# Reading a Helical Surface: A Nanobody Against a DUF3813 Domain-Containing Protein

## The site and the starting design

How does a binder grip a helix that is greasy along one stripe and charged on both sides of it? The stripe offers leucines and alanines, which reward close, apolar contact. The flanking arginines and glutamates reward charge and hydrogen bonding, but only from side chains with the right sign and reach. A good binder must satisfy both without letting one spoil the other.

The target is a DUF3813 domain-containing protein, and the binder is a nanobody. Every structure and every outcome below was computed, and nothing here was measured at the bench.

Target sequence: MGNMLYQEAREAVARAELLALAAETDIQREAVQKEIQRAKNALNSAFHNSSMAEQEQLGHMQTQLQNITSMGQFE

Starting design: QVQLVESGGGLAQAGGSLRLSCAASGRLDSDYIDAWFRQPPGKEREFVAAGKLSKGITYYADSVKGRFTISRDNAKNTVYLQMNSLKPEDTAVYYCAALQQNPKNEGEYDLYWGQGTQVTVSS

Predicted structure:
């Protein structure tokens, strides 16, 4: 159960990271903001349904997402 | 649906080189980003390289800058990761990934993964 939400969070963070790296247009930058929010929501859901060990890994992903946000001036 | 298959992994000596390949099929005629990630033993998956290669735009993790190069052969629909000056800390399962824009909705993207290929670098 927690593994499924954990994997969804991993996917969402990876998608946000790749899109933020390559975004060039206003539409793409808006898509980055949407994907960052999706990743935040997925991390929150996974966190509430995970073991202590899984929560440590989710914390690392939260840091990755924060780095993405600061790189591209995203909210 | 996009399918990605990695090859070229294996055993290398420190200071050596390897080239990974990622053959793609089923790509849509829309915007996309090619990428490589890796998962070292006992650690979380981490970003290695990405590119909007049709435009010559590339990005690298600090740990691989100057040593690794992402490129693409459009005729073969194959993405490469050239890994030079290999170090033991480069040991990992390497995954290719593609972020493909949905052609019917510019704001929608799908992420595809390969199966992974093992790279082992001995000292």
């Amino acid at each position: 159960m927690g593994n499924m939400l954990y994997q969804e969070a991993r996917e969402a963070v990876a998608r946000a990271e790749l899109l933020a790296l390559a975004a060039e247009t206003d539409i793409q930058r808006e898509a980055v903001q949407k994907e960052i929010q999706r990743a935040k929501n997925a991390l929150n859901s996974a966190f509430h349904n995970s073991s202590m060990a899984e929560q440590e890994q989710l914390g690392h992903m939260q840091t990755q997402l924060q780095n993405i946000t600061s790189m591209g001036q995203f909210e | 649906q996009v399918q990605l298959v990695e090859s070229g992994g294996g055993l290398a000596q420190a200071g050596g080189s390897l080239r990974l390949s990622c053959a793609a099929s089923g790509r849509l005629d829309s915007d996309y980003i090619d990428a490589w990630f890796r998962q070292p033993p006992g650690k979380e998956r981490e970003f290695v390289a990405a590119g909007k290669l049709s435009k010559g735009i590339t990005y690298y993790a600090d740990s691989v800058k100057g040593r690794f190069t992402i490129s693409r052969d459009n005729a073969k629909n194959t993405v490469y990761l050239q890994m030079n000056s290999l170090k033991p800390e480069d040991t990992a399962v390497y995954y290719c990934a593609a972020l493909q824009q949905n052609p019917k909705n510019e704001g929608e993207y799908d992420l595809y993964w390969g199966q992974g290929t093992q790279v082992t670098v001995s000292s």

Residues are numbered sequentially along each chain, so the nanobody numbers follow no antibody scheme.

The target's stripe includes A14, L18, L19, L21 and A22, with R10, E11, R15, E17 and E24 around it. In the starting model, the binder's CDR1 residues I33 and A35 lay against A22 and L18. Its CDR3 residues L99, Y109 and L111 covered L18, L19, A14 and R15. From CDR2, K52 and K55 formed salt bridges with E24, while Y59 sat on L21. Each step below edits the working design, meaning the best design so far.

## CDR3 at the first helix: position 111

The first edit was L111S, and predicted binding was essentially unchanged, so the working design stayed as it was. L111, near the end of CDR3, had rested against the target's A14 and R15. S111 gave up A14 but hydrogen-bonded to R15 while still touching it. A likely reading is that the polar contact with R15 made up for the lost apolar one.

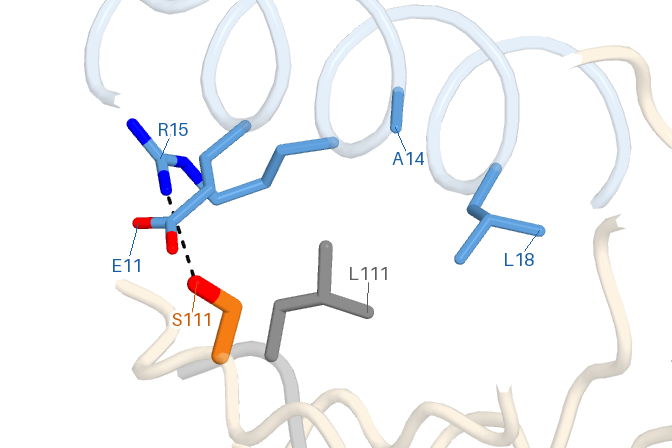
Close-up of L111S, with the old side chain gray, the new one orange and the target's E11, A14, R15 and L18 blue. Only one of the repeated predictions is pictured each time, with dashes for its possible hydrogen bonds; a bond that most other predictions lack is treated as absent in the text.

Next came L111I, which also scored level with the working design and was not carried forward. Isoleucine kept the greasy character and the contact with R15, but touched E11 in place of A14. The salt bridge between the binder's K52 and E24 disappeared from the model, while F47 gained contact with L18. Leucine and isoleucine are similar in size and polarity, which probably explains the small difference.

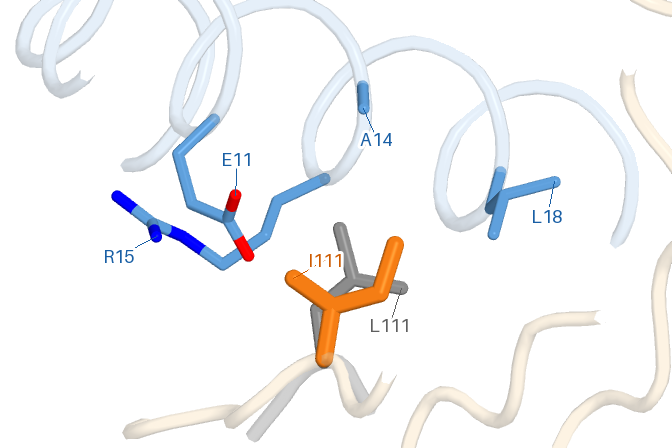
Close-up of L111I beside the target's E11, A14, R15 and L18.

## The CDR1 floor and the CDR2 edge: positions 35 and 59

A35Y was predicted to be very harmful, and it was dropped. A35, in CDR1, is a small side chain that had fitted against the target's L18. With tyrosine in its place, the modelling gave no placement of the binder that could be trusted, so there are no new contacts to interpret. The probable reason is bulk: a large ring had to go where only a methyl group had been.

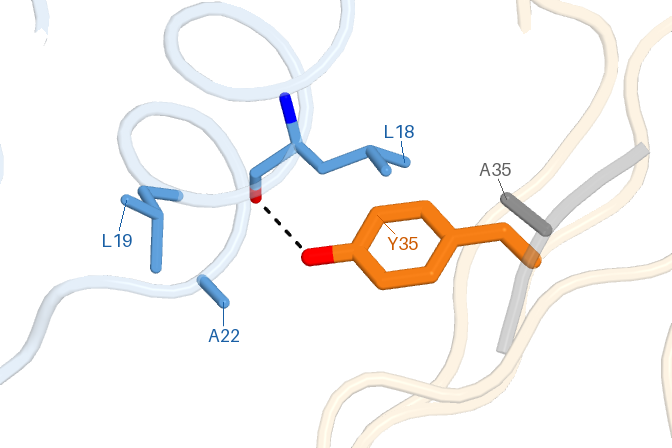
Close-up of A35Y, with the target's L18, L19 and A22.

The following step, Y59K, was predicted to be harmless, but it brought no gain and was set aside. Y59, in CDR2, had packed against the target's L21 and hydrogen-bonded to that residue's backbone. K59 kept the packing and lost the hydrogen bond, and the salt bridge from K52 to E24 went too. Lysine's long hydrocarbon chain can still cover a leucine, which may be why the swap cost so little.

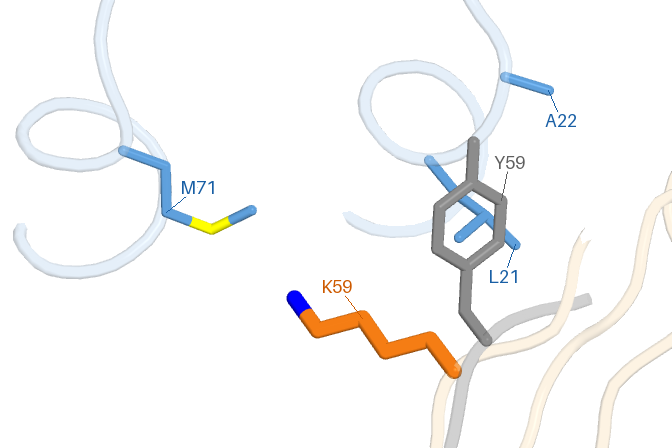
Close-up of Y59K, with the target's L21, A22 and M71.

## CDR3 once more: positions 111 and 99

With L111A, predicted binding was far weaker, and the edit was rejected. Leucine's contacts with A14 and R15 had no counterpart to compare, because the model of the variant never settled into a reliable arrangement. Alanine is short and has no polar group, so it can neither fill leucine's space nor hydrogen-bond to R15 as serine did. That is a plausible account, not a demonstrated one.

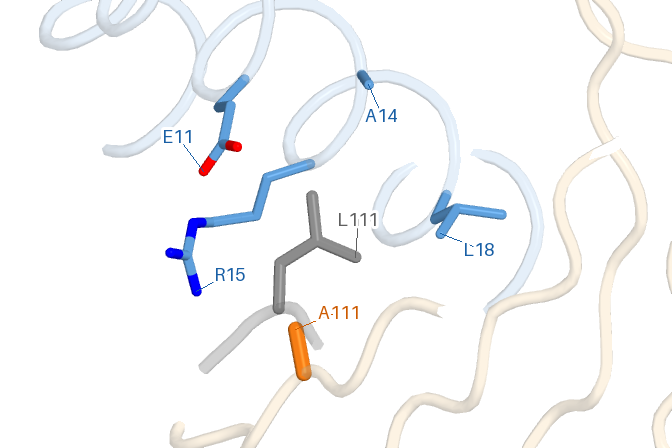
Close-up of L111A, with the target's E11, A14, R15 and L18.

L99Q scored below the working design and was not kept. L99, in CDR3, had lain against the target's L18 and L19. Q99 still touched both and even added a hydrogen bond to the backbone of L19, yet L111 lost its contact with A14. The extra hydrogen bond evidently did not pay its way. A polar amide placed against two leucines is a poorer match than leucine, and this is the likeliest cause.

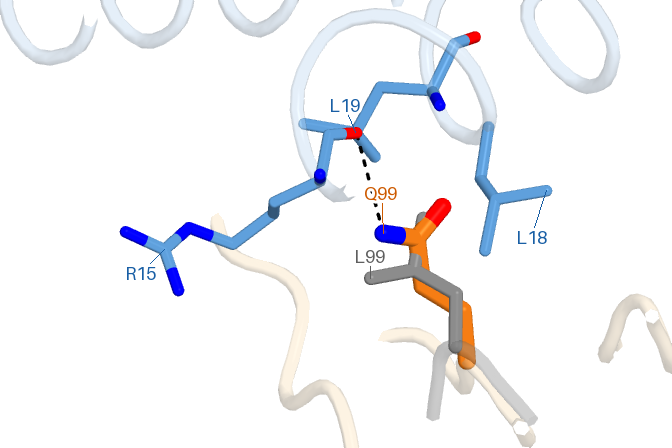
Close-up of L99Q, with the target's R15, L18 and L19.

## CDR1 at the stripe: position 33

I33W reduced predicted binding, and the working design did not change. I33, in CDR1, had packed against the target's A22, and W33 did the same. The differences lay elsewhere: K55 lost its salt bridge with E24, and L111 lost A14. Tryptophan is much larger than isoleucine, so it may have disturbed its surroundings without gaining any new contact of its own.

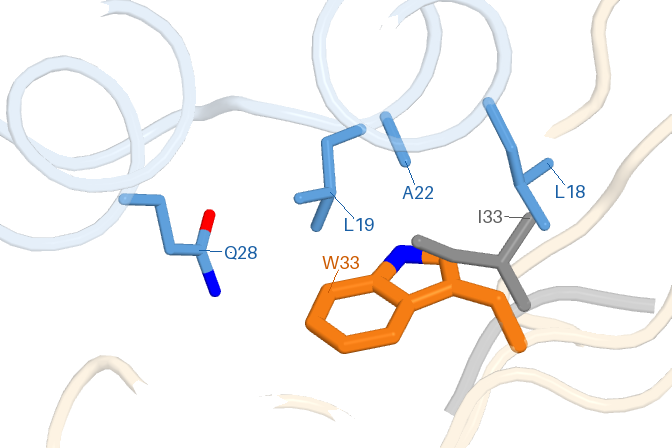
Close-up of I33W, with the target's L18, L19, A22 and Q28.

At the same position, I33T also came out worse in the predictions and was discarded. Threonine made only slight contact with the target's L18 and A22, where isoleucine had packed firmly against A22. K52 gained packing on E24, and E106 gained a hydrogen bond to T25, but L111 again lost A14. Threonine is smaller and more polar than isoleucine, which probably suits this apolar patch less well.

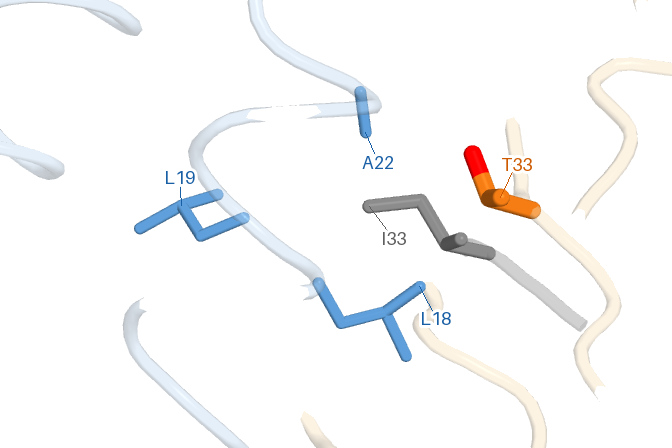
Close-up of I33T, with the target's L18, L19 and A22.

## CDR2 facing E24: positions 57 and 59

I57K improved predicted binding and became the new working design. I57, in CDR2, had only grazed the target's E24. K57 packed against that glutamate and formed a salt bridge with it. Nearby, K52 gained a hydrogen bond to Q28, Y59 gained contact with A22, and F47 gained contact with L18. The simplest explanation is charge: a positive side chain now faced a negative one, where an apolar side chain had offered little.

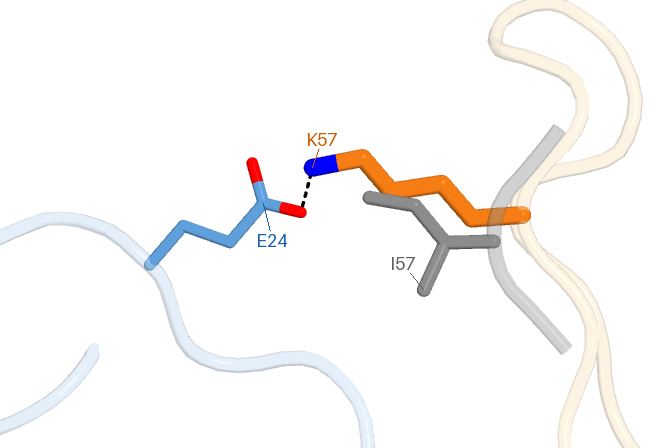
Close-up of I57K, with the target's E24.

From this design, Y59M was tried, and its predicted affinity decreased, so it went no further. Y59 now rested on both L21 and A22. M59 held on to L21 but swapped A22 for F74. F47 lost its packing on E17 and L18, and K52 lost its hydrogen bond to the backbone of A22. New contacts from Q39 to R10 and from E44 to M61 did not compensate. Methionine is apolar but lacks tyrosine's ring, which may have left the stripe less well covered.

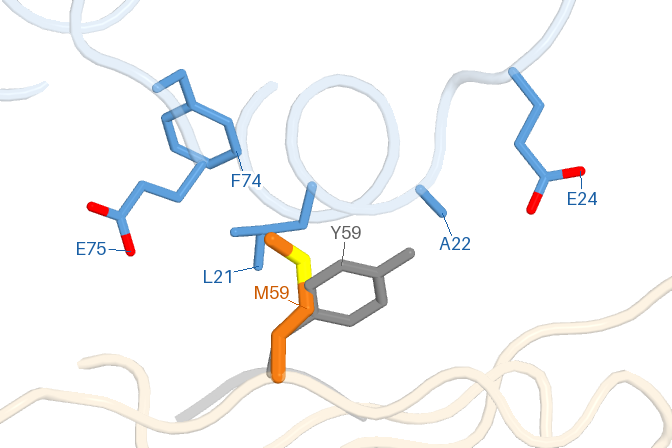
Close-up of Y59M, with the target's L21, A22, E24, F74 and E75.

## Position 111 beside K57

L111V was predicted to be harmful and was not adopted. The leucine had still been lying against the target's A14 and R15, and V111 touched R15 and L18 instead. R45 gained a salt bridge with E11, and Q39 a hydrogen bond to R10. Against that, K52 lost its hydrogen bond to Q28, K57 no longer packed on E24, and F47 lost L18. Valine is shorter than leucine, and that loss of reach may be part of the cost.

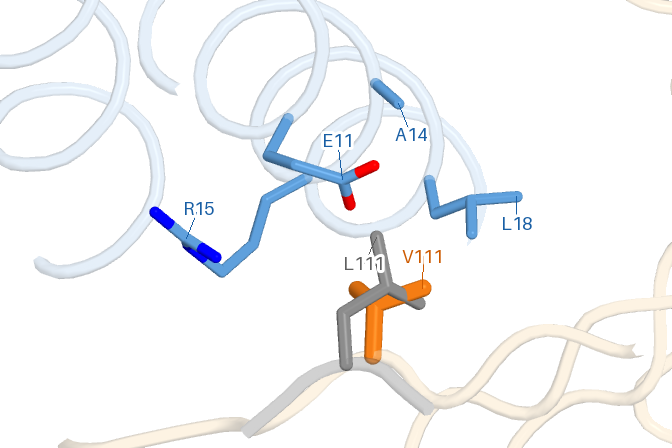
Close-up of L111V, with the target's E11, A14, R15 and L18.

L111N likewise scored below the working design and was left out. On paper N111 looked well connected: it hydrogen-bonded to R15 and to the backbone of E11, and it packed on R15. The losses were at the binder's framework, where E44 gave up a salt bridge with R10 and a hydrogen bond to Y6 in exchange for contacts with H60, and W113 lost its hydrogen bond to E11. The lost charge pairing is a reasonable suspect, though the contacts do not settle the matter.

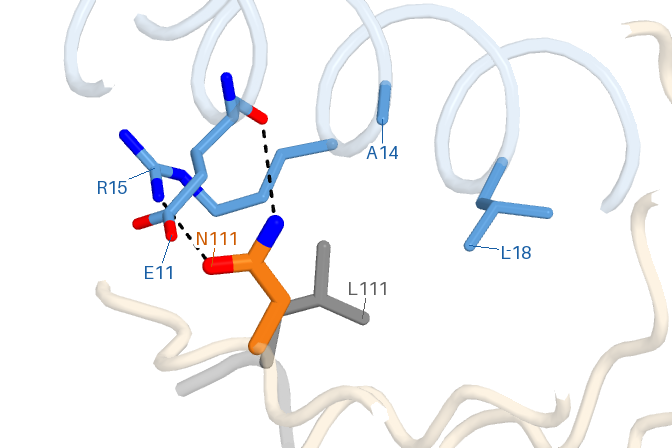
Close-up of L111N, with the target's E11, A14, R15 and L18.

## Charge in CDR2 and CDR3: positions 57, 111 and 52

For K57H, predicted binding was about the same, and lysine was retained. Where K57 had packed against the target's E24 and formed a salt bridge, H57 made a hydrogen bond to it. Both side chains are polar and can engage a glutamate, which probably explains the near tie.

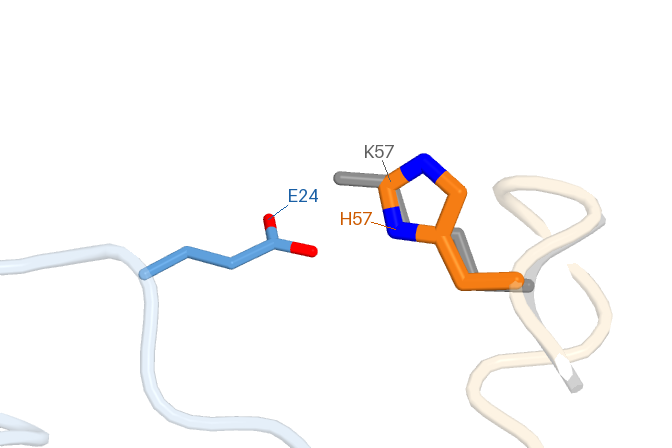
Close-up of K57H, with the target's E24.

L111E was predicted to be severely harmful and was turned down. An acid close to the target's R15 sounds attractive, yet the model offered no dependable pose, so no salt bridge can be claimed. The target's E11 is also close by, and repulsion between two negative charges may have contributed.

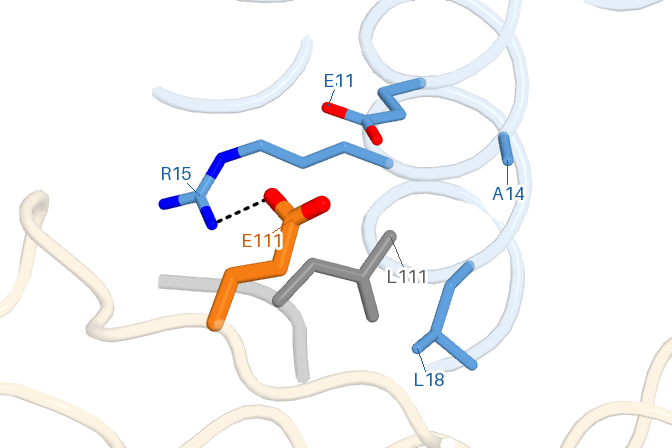
Close-up of L111E, with the target's E11, A14, R15 and L18.

K52T left predicted binding unchanged, and the working design kept its lysine. K52, in CDR2, had packed on the target's A22 and hydrogen-bonded to both Q28 and the backbone of A22. T52 hardly met A22 at all, while R45 gained a salt bridge with E11. That new charge pair may have offset the lost hydrogen bonds.

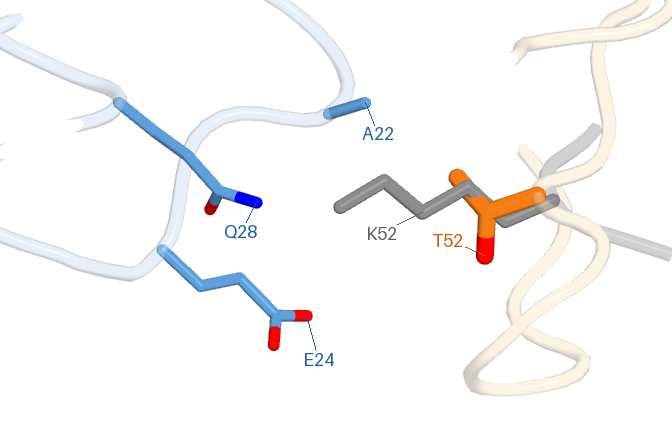
Close-up of K52T, with the target's A22, E24 and Q28.

## Serine at 111, then the centre of CDR2

L111S was then made in the design carrying K57, and predicted binding was stronger; S111 was carried forward. As in the starting design, serine replaced the contacts with the target's A14 and R15 by a hydrogen bond to R15 and packing on it. W113 lost its hydrogen bond to E11. Because the contacts at 111 match those of the earlier, neutral trial, they do not explain why serine helped here. The surrounding design seems to matter, but how is unclear.

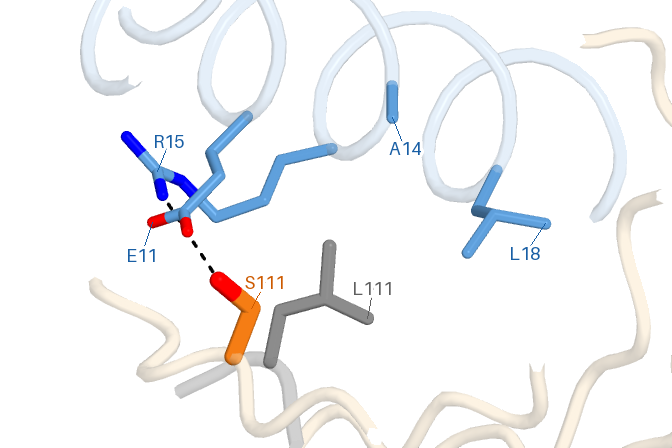
Close-up of L111S in the design carrying K57, with the target's E11, A14, R15 and L18.

Y59D caused a large drop in predicted binding and was refused. Tyrosine had covered the target's L21 and A22, whereas the aspartate variant yielded no credible pose. Aspartate is short and negatively charged, a poor substitute for a broad ring over apolar residues, and that is the probable problem.

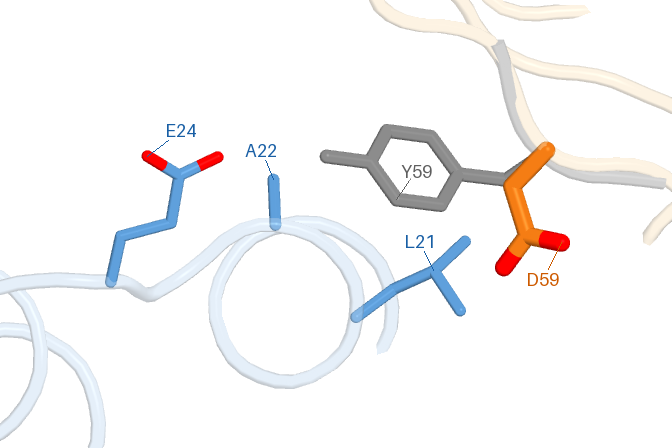
Close-up of Y59D, with the variant laid onto the earlier design's pose and the target's L21, A22 and E24 shown.

A50L also scored far below the working design and was not accepted. A50, in CDR2, had just brushed the target's L18. L50 packed against L21, but the whole binder shifted: I33 lost L18 and A22, and A35 lost L18. F37 gained E17, while K52 and K55 gained contacts with E24. Leucine's extra bulk probably forced the shift, at the expense of CDR1's hold on the stripe.

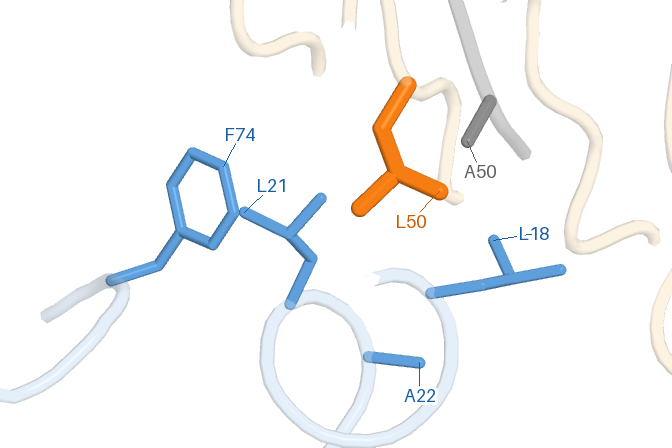
Close-up of A50L, with the target's L18, L21, A22 and F74.

## The assembled interface

The best design overall carries I57K + L111S, and it scores far above the starting design. Its interface is modelled with moderate confidence.

Best design: QVQLVESGGGLAQAGGSLRLSCAASGRLDSDYIDAWFRQPPGKEREFVAAGKLSKGKTYYADSVKGRFTISRDNAKNTVYLQMNSLKPEDTAVYYCAALQQNPKNEGEYDSYWGQGTQVTVSS

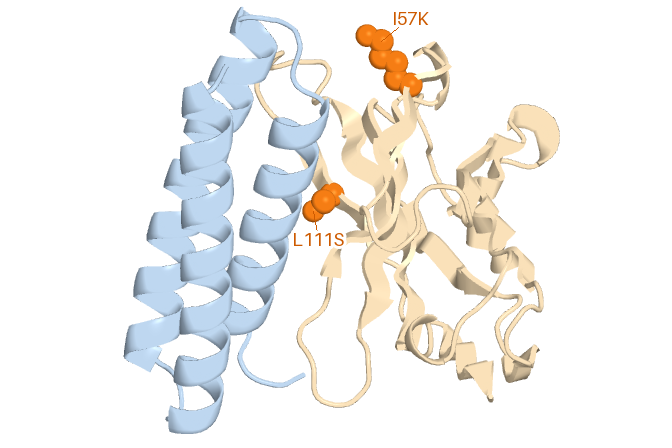
The whole final complex, with the target pale blue, the binder pale orange and the side chains that differ from the start shown as orange spheres.

## What this target wants from a binder

The predictions favor an apolar centre with well-chosen polar contacts at its edges. At the centre, I33 and L99 cover the target's L18, L19 and A22. Isoleucine outscored both the larger tryptophan and the smaller, more polar threonine at 33, and leucine outscored glutamine at 99. A35 and A50 seem to need small side chains, though only one larger replacement was tried at each.

Position 59 wants a side chain that can cover L21 and A22. Tyrosine is the safest choice. Lysine matched it in the starting design, methionine fell behind once K57 was present, and aspartate failed badly.

At the edge, position 57 wants a polar partner for E24. Lysine beat isoleucine, and histidine roughly equalled lysine. Position 52 is more forgiving, since threonine did about as well as lysine there.

Position 111 resists a simple rule. Serine, which hydrogen-bonds to R15, was neutral in the starting design and helpful beside K57. Isoleucine was neutral, while alanine, valine, asparagine and glutamate all did worse. A hydrogen bond to R15 is therefore not enough by itself, because asparagine made one too.

The things to avoid are bulk at 35 and 50, polar replacements at 33 and 99, and acids at 59 and 111. F37, F47, Y109 and W113 also line the modelled interface, but none was varied, so their importance remains untested.